User: How can a helical minibinder grip a surface where greasy side chains lie among exposed backbone groups and acidic residues? The target is a ThiS family protein from unclassified Bacteroidota.

Target: MASVKLVFFSAAAEATGFSEEQKVAVDTDSIRTELNLQFPNLGKLNYAIAVNHKLVNGNFLLADGDVVAILPPFSGG

Starting binder: MVSLSPAMRRMEAAIRNFMKKAVRIVKEKANEESYERVREAVRKNKEAFKERFKDKLSEEELERLEWYLEYLEIELLQIIEELEKENQ

Predicted starting complex, target first:
Amino acid sequence: MASVKLVFFSAAAEATGFSEEQKVAVDTDSIRTELNLQFPNLGKLNYAIAVNHKLVNGNFLLADGDVVAILPPFSGG
Amino acid sequence: MVSLSPAMRRMEAAIRNFMKKAVRIVKEKANEESYERVREAVRKNKEAFKERFKDKLSEEELERLEWYLEYLEIELLQIIEELEKENQ
């Protein structure tokens, strides 16, 4: 389990009501599952996840101090 | 618990609208000329947005602006790469 900072941009911040949040999680798949459950309006977005300035294409293991950005799509929106 | 200020929300909306226009241009004219023009426009507008909102945002909000601009640019470059594969 890693302590990470979630950062919500644009529509993701509106859907959650937060611009950032501290969270404990093991990987990005678990982040996605927990966020979609906790914030249904966020779950309706096809958001991308970035860890430490790199877009994640699959499941990524998290480390303490990682910064996880939640990026809603800007195209097609 | 931190929420977005109205200034930050307006600024992110303006940037998102600019990026939507950029995507539309490259999709309508899927060629190297349009890709290069859009890349240059994005670079210039990143500087312009930072300068325009420099005095209206807190230091923390400016840091978030830098991140937002970086991530949207990365997403745009991925779209361009996908279009380039389609056109060879």

Expert: It has to cover nonpolar surface without stranding polar groups away from water. Initially, binder helix 3 lies across target Phe9, His53, Leu55 and Leu71, and joins helix 1 around target Phe74. All structures and effects on binding here are a model's predictions, presumably reasonable but unmeasured.

User: What happens with Arg16→Leu, Lys20→Tyr and Leu72→Ile?

Expert: This mutant scores about level with the start, which remains the current lead. Binder Arg16 originally hydrogen-bonds to the target's Pro73 backbone, while Lys20 and Leu72 touch target Phe74. The mutant's placement is uncertain, so contacts cannot explain the tie.

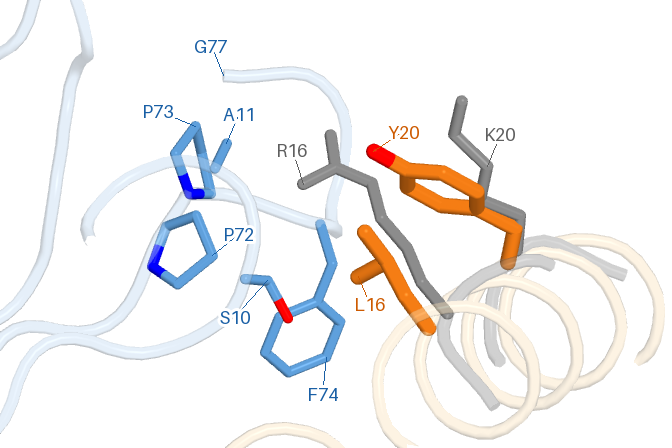
Arg16→Leu and Lys20→Tyr near target Pro73 and Phe74, with old side chains gray, new ones orange and target residues blue. Each close-up shows one of several predicted models, with close polar atoms joined by dashes; only those that persist from model to model count as bonds in the text.

User: And Val2→Lys with Glu75→Met?

Expert: The modelled interface improves, and both edits carry forward. Lys2, like valine, hydrogen-bonds to target Ser19. Glu75 touches only target Phe74, whereas methionine also reaches target Leu55 and Leu71. A flexible, uncharged chain plausibly suits that greasy patch, though neither edit is isolated. The gain comes despite binder Arg9 losing its salt bridge to target Glu14.

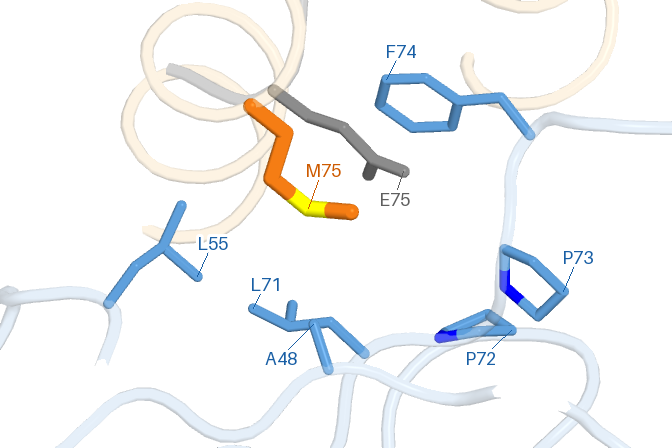
Glu75→Met among target Leu55, Leu71 and Phe74.

User: What about Arg64→Ile?

Expert: It scores below the current lead. Arginine rests against target Phe9 and hydrogen-bonds to the target's Phe8 backbone. Isoleucine's side chain cannot make that bond, a possible cause, although its position is unresolved.

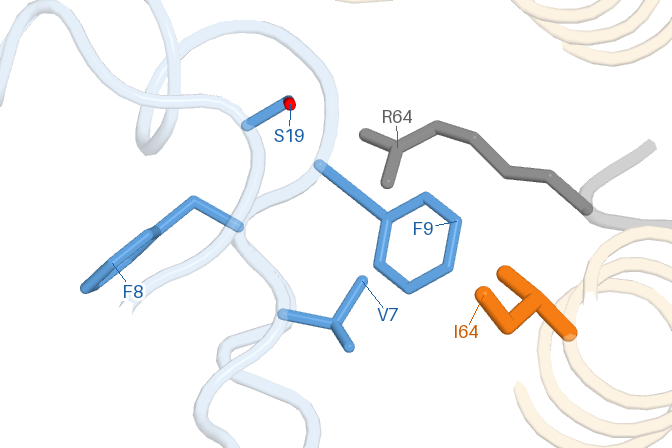
Arg64→Ile beside target Phe8 and Phe9.

User: Leu4→Gln, Tyr68→Leu and Leu76→Ile?

Expert: The modelled interface deteriorates sharply. Beforehand, Leu4 touches target Ser19, Tyr68 covers target Phe9 and Leu71, and Leu76 grazes target Phe74. Losing the aromatic cover may matter, but the edits come together and yield no reliable arrangement.

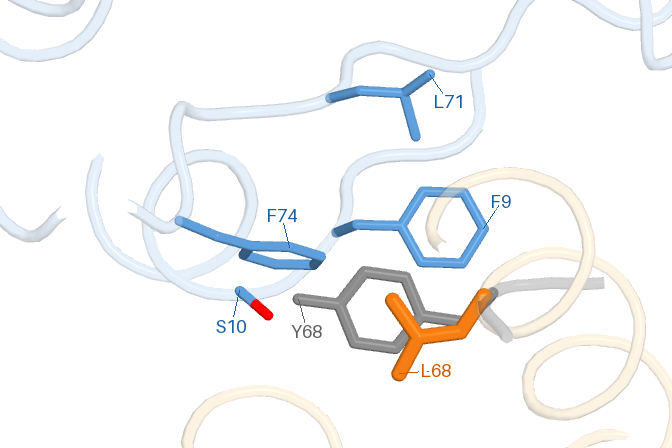
Tyr68→Leu near target Phe9 and Leu71.

User: How does Met75→Val fare?

Expert: It is predicted to be harmful. The mutant cannot be placed with confidence, but short, branched valine probably fails to span target Leu55, Leu71 and Phe74 as methionine does. Hydrophobicity alone seems insufficient here.

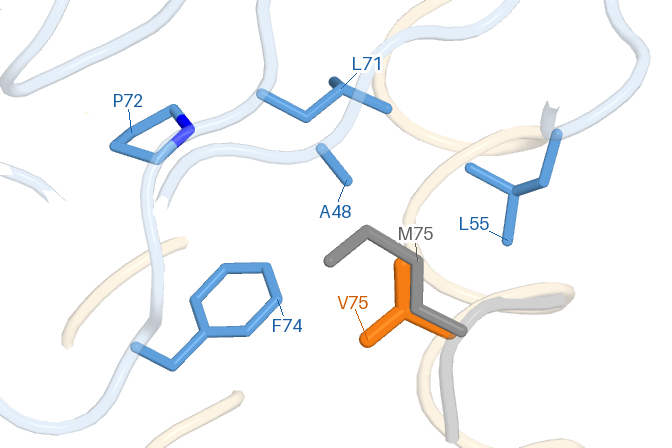
Met75→Val among target Leu55, Leu71 and Phe74.

User: And Gln78→Arg?

Expert: The score hardly moves, so glutamine stays. It only brushes target Leu55 and Asn57, while arginine lies against the former and hydrogen-bonds to the latter. Competition from water may cancel the benefit.

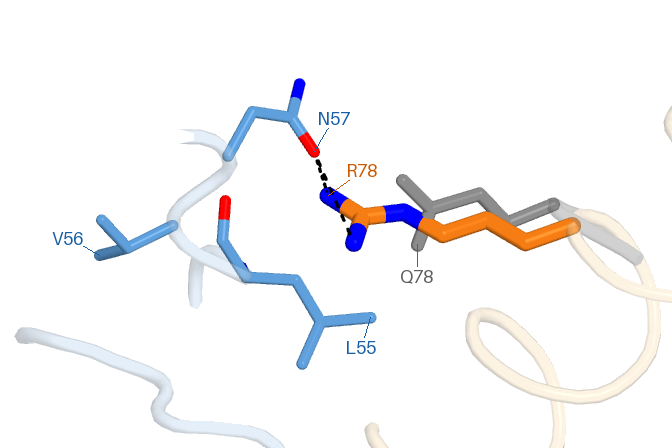
Gln78→Arg beside target Leu55 and Asn57.

User: Lys2→Leu with Arg16→Ser?

Expert: The pair is predicted to be harmless, but is not kept. Position 2 trades its hydrogen bond with target Ser19 for packing. Ser16 loses arginine's bond to target Ser10 and scarcely reaches the surface. Meanwhile binder Glu70 gains a hydrogen bond to target His53, possibly compensating.

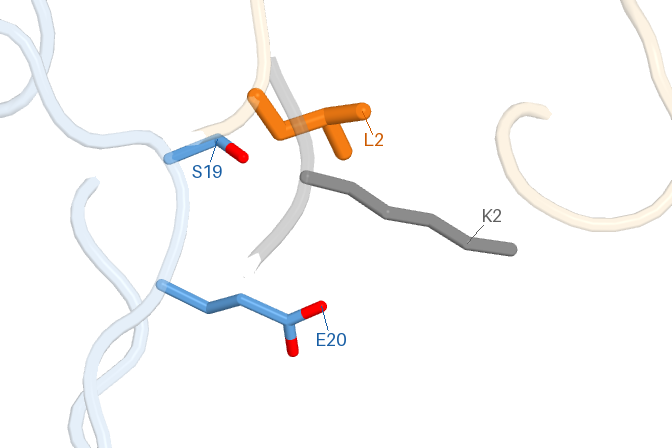
Lys2→Leu near target Ser19 and Glu20.

User: What does Leu72→Gln do?

Expert: It roughly ties with the current lead, which stands. Both side chains touch target Phe74, suggesting that this position tolerates some polarity. Binder Glu70 again bonds to target His53.

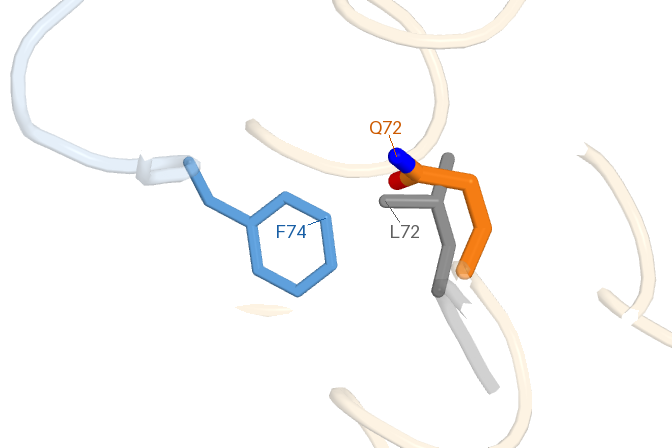
Leu72→Gln beside target Phe74.

User: And Ile74→Leu?

Expert: This mutant is superior by the score and becomes the current lead. Either isomer contacts target Leu55, but binder Glu70 now both packs against and hydrogen-bonds to target His53. Leucine's different branching and greater helix preference may seat this stretch better.

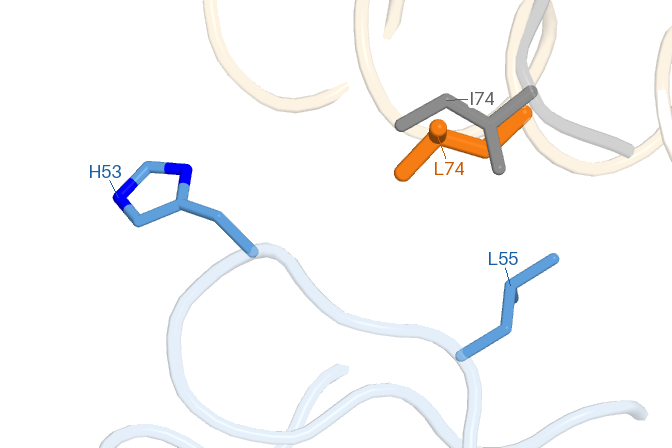
Ile74→Leu near target His53 and Leu55.

User: Glu70→Lys with Leu72→Tyr?

Expert: Together they score below the current lead. Lysine loses glutamate's hydrogen bond and merely skims target His53. Tyrosine keeps leucine's contact with target Phe74, while binder Tyr68 leaves target Leu71. Either charge reversal or added bulk could be responsible.

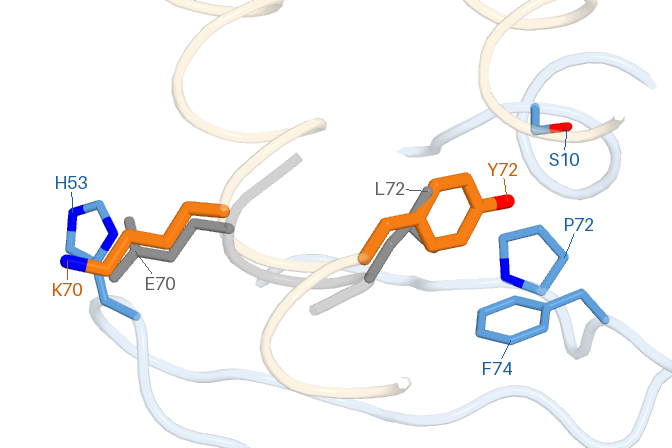
Leu72→Tyr and Glu70→Lys near target His53 and Phe74.

User: What about Lys20→Ala, Leu74→Thr and Leu76→Gln?

Expert: They are predicted to be very harmful. In the current lead, Leu74 meets target Leu55, while Lys20 and, faintly, Leu76 meet target Phe74. No dependable geometry emerges for the mutant, but each edit removes nonpolar surface, which may erode packing.

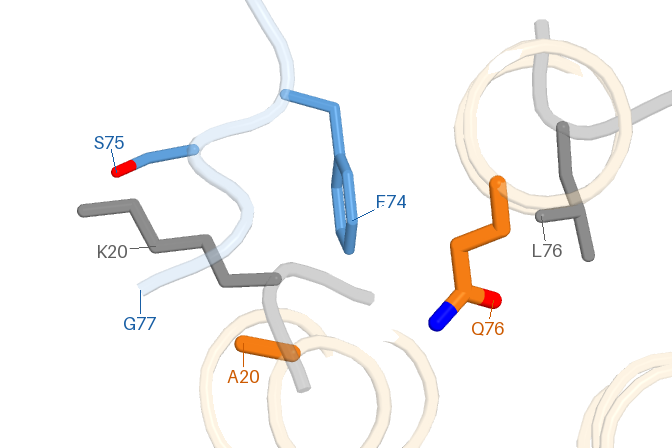
Lys20→Ala and Leu76→Gln around target Phe74.

User: Tyr71→Trp, Leu72→Met and Ile79→Gly?

Expert: The mutant is far inferior by the score. Tyr71 sits against target Phe9, Ala50, His53, Ala69 and Leu71, and the other two touch target Phe74. Tryptophan might crowd its site and glycine might loosen the helix, but the new arrangement is too uncertain to tell.

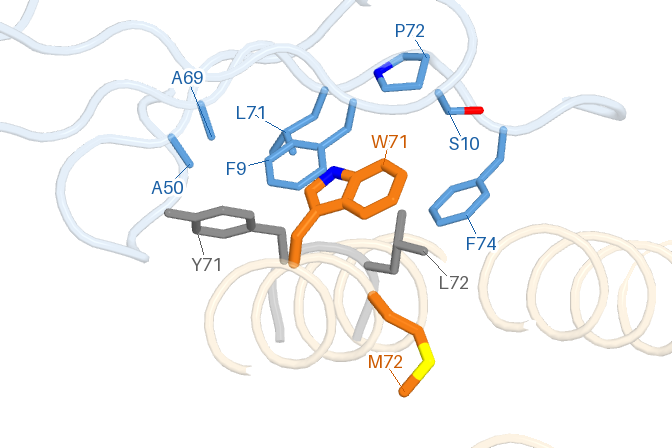
Tyr71→Trp and Leu72→Met near target Phe9, Leu71 and Phe74.

User: And Lys2→His with Glu70→Ala?

Expert: The modelled interface deteriorates. Histidine preserves backbone pairing with target Ser19 but loses the salt bridge that Lys2 now makes with target Glu20. Alanine gives up glutamate's hold on target His53. Either loss could outweigh binder Tyr68's new hydrogen bond to target Ser10.

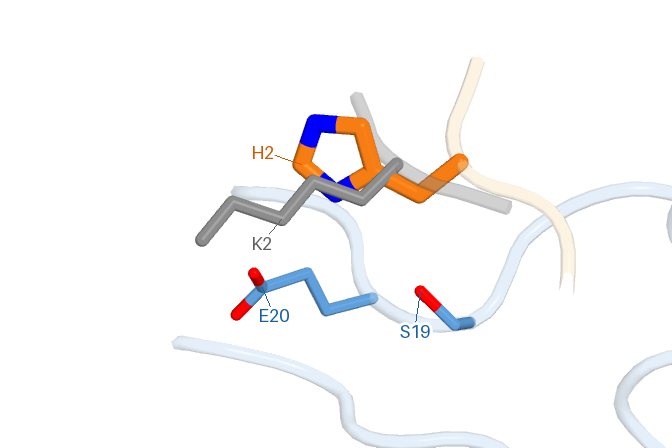
Lys2→His beside target Ser19 and Glu20.

User: How does Tyr71→Leu fare?

Expert: It is predicted to be helpful and carries forward. Of tyrosine's partners, leucine keeps only target Ala50 and Leu71. However, binder Trp67 shifts from target His53 onto Val7 and Phe9, and binder Arg16 reaches target Pro72. The smaller residue may let its neighbors settle.

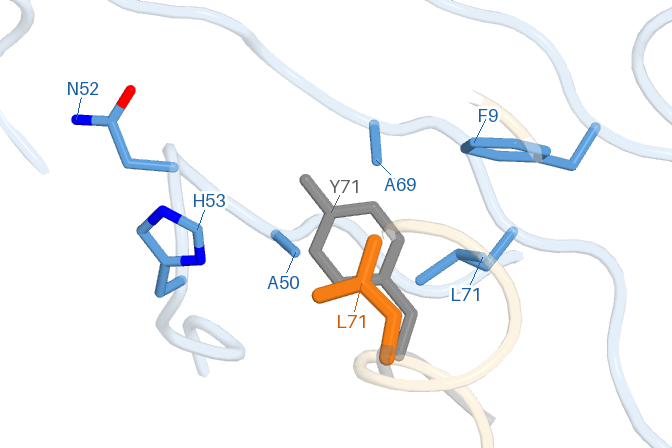
Tyr71→Leu among target Phe9, Ala50, His53 and Leu71.

User: Trp67→Asp, Leu72→Ala and Leu76→Ile?

Expert: This mutant scores far above the current lead and replaces it. Aspartate touches target His53, abandoning tryptophan's contacts with target Val7, Phe9, Asn52, Val67 and Ala69. Ala72 still meets target Phe74, and binder Ile76 and Arg16 now pack there too, though Ile79 lets go. Less bulk may allow a better fit, but the contacts do not readily explain so large a gain, and no single edit can claim it.

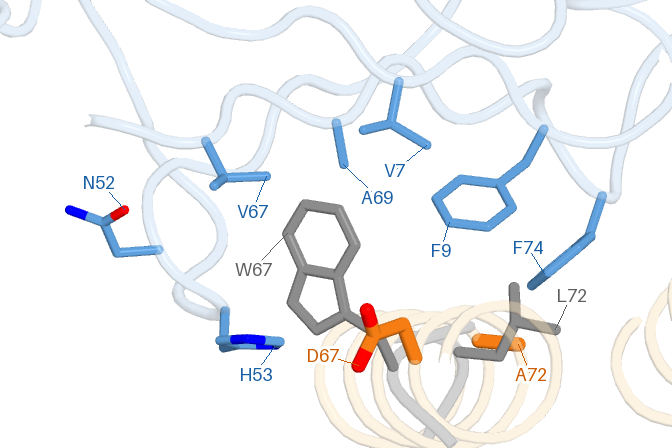
Trp67→Asp and Leu72→Ala near target Phe9, His53 and Phe74.

User: What does Val23→Ala do?

Expert: The score is essentially unchanged, and valine stays. Alanine nearly loses valine's contact with target Phe74, so that contact appears dispensable.

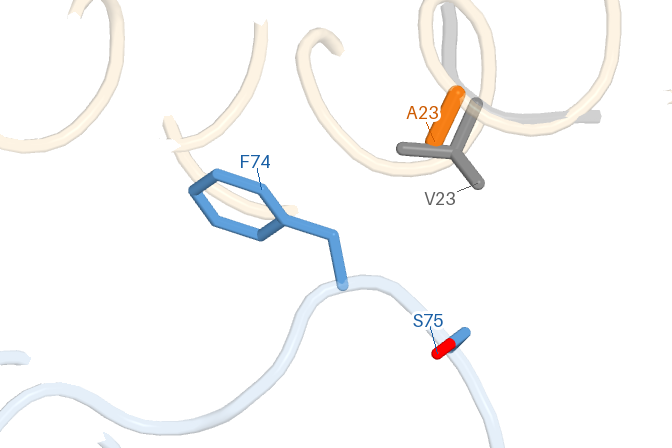
Val23→Ala beside target Phe74 and Ser75.

User: And Gln78→Ser?

Expert: It is predicted to be harmless, leaving the current lead in place. Glutamine by now rests on target Leu55, which serine hardly reaches, while binder Leu71 gains contact with target Phe9. As with arginine, this position seems permissive.

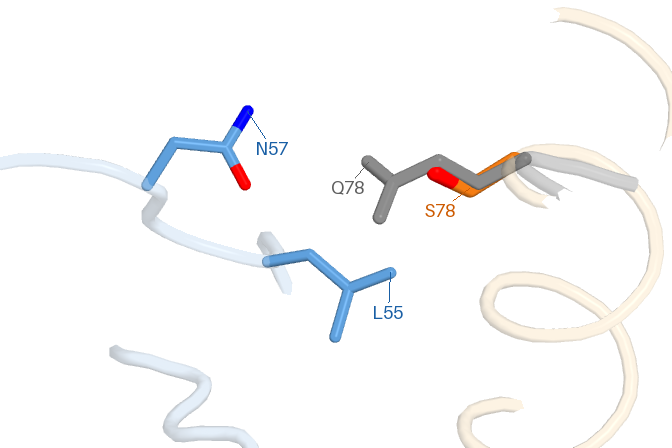
Gln78→Ser near target Leu55 and Asn57.

User: Arg16→Tyr, Met19→Leu and Lys20→Trp?

Expert: The modelled interface deteriorates greatly. All three positions still touch target Phe74, and Tyr16 extends backbone hydrogen bonding from target Pro73 to Phe74 and Ser75. Elsewhere, binder Lys2, Arg9 and Glu12 lose packing against target Glu20, Glu14 and Ser10, respectively. Bulky rings may gain local contacts at the expense of the wider fit.

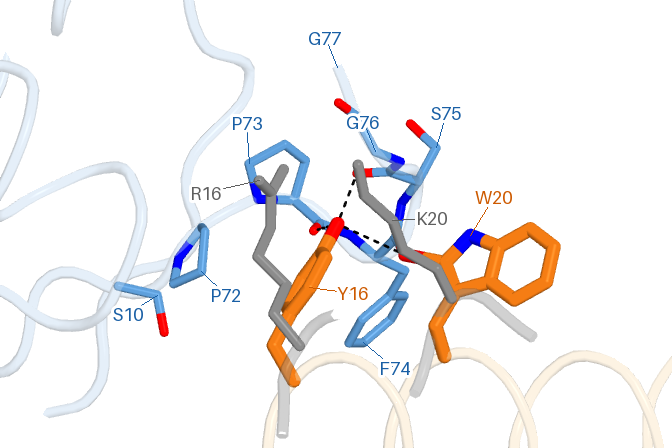
Arg16→Tyr and Lys20→Trp along target Pro73, Phe74 and Ser75.

User: Which design is best overall?

Expert: The one carrying Val2→Lys, Trp67→Asp, Tyr71→Leu, Leu72→Ala, Ile74→Leu, Glu75→Met and Leu76→Ile. It scores far above the start, with a confidently predicted interface.

Final binder: MKSLSPAMRRMEAAIRNFMKKAVRIVKEKANEESYERVREAVRKNKEAFKERFKDKLSEEELERLEDYLELAELMILQIIEELEKENQ

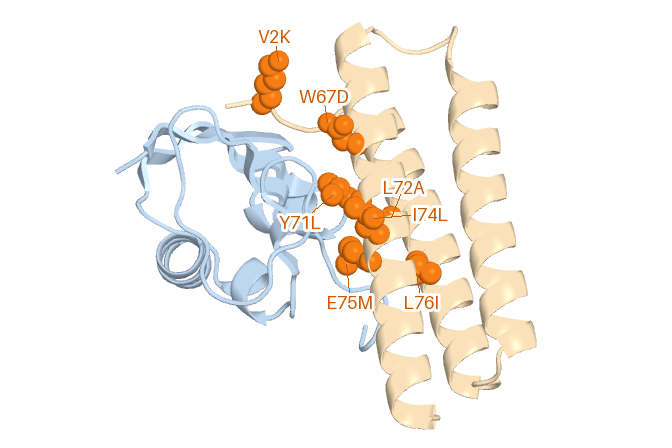
The final complex, with the target pale blue, the binder pale orange and changed side chains as orange spheres.

User: What does this target want from a binder?

Expert: The predictions favor well-fitted nonpolar side chains on helix 3: leucine at 71 against target Leu71, leucine at 74 against target Leu55, and a long methionine at 75 linking both target leucines to Phe74. Binder Tyr68 covers target Phe9, while binder Arg16, Met19, Lys20, Ala72 and Ile76 surround target Phe74.

Around that core, they favor polar partners: binder Arg64 for the target's backbone and, less certainly, Lys2 for target Ser19 and Glu20. Asp67, Ala72 and Ile76 are supported only as a set, and binder positions 23 and 78 look tolerant.

They disfavor short, branched replacements at binder positions 64 and 75. Combinations that load helix 1 with large rings at both 16 and 20, or make 74 and 76 polar, also score poorly. Extra contacts alone do not ensure a better predicted interface.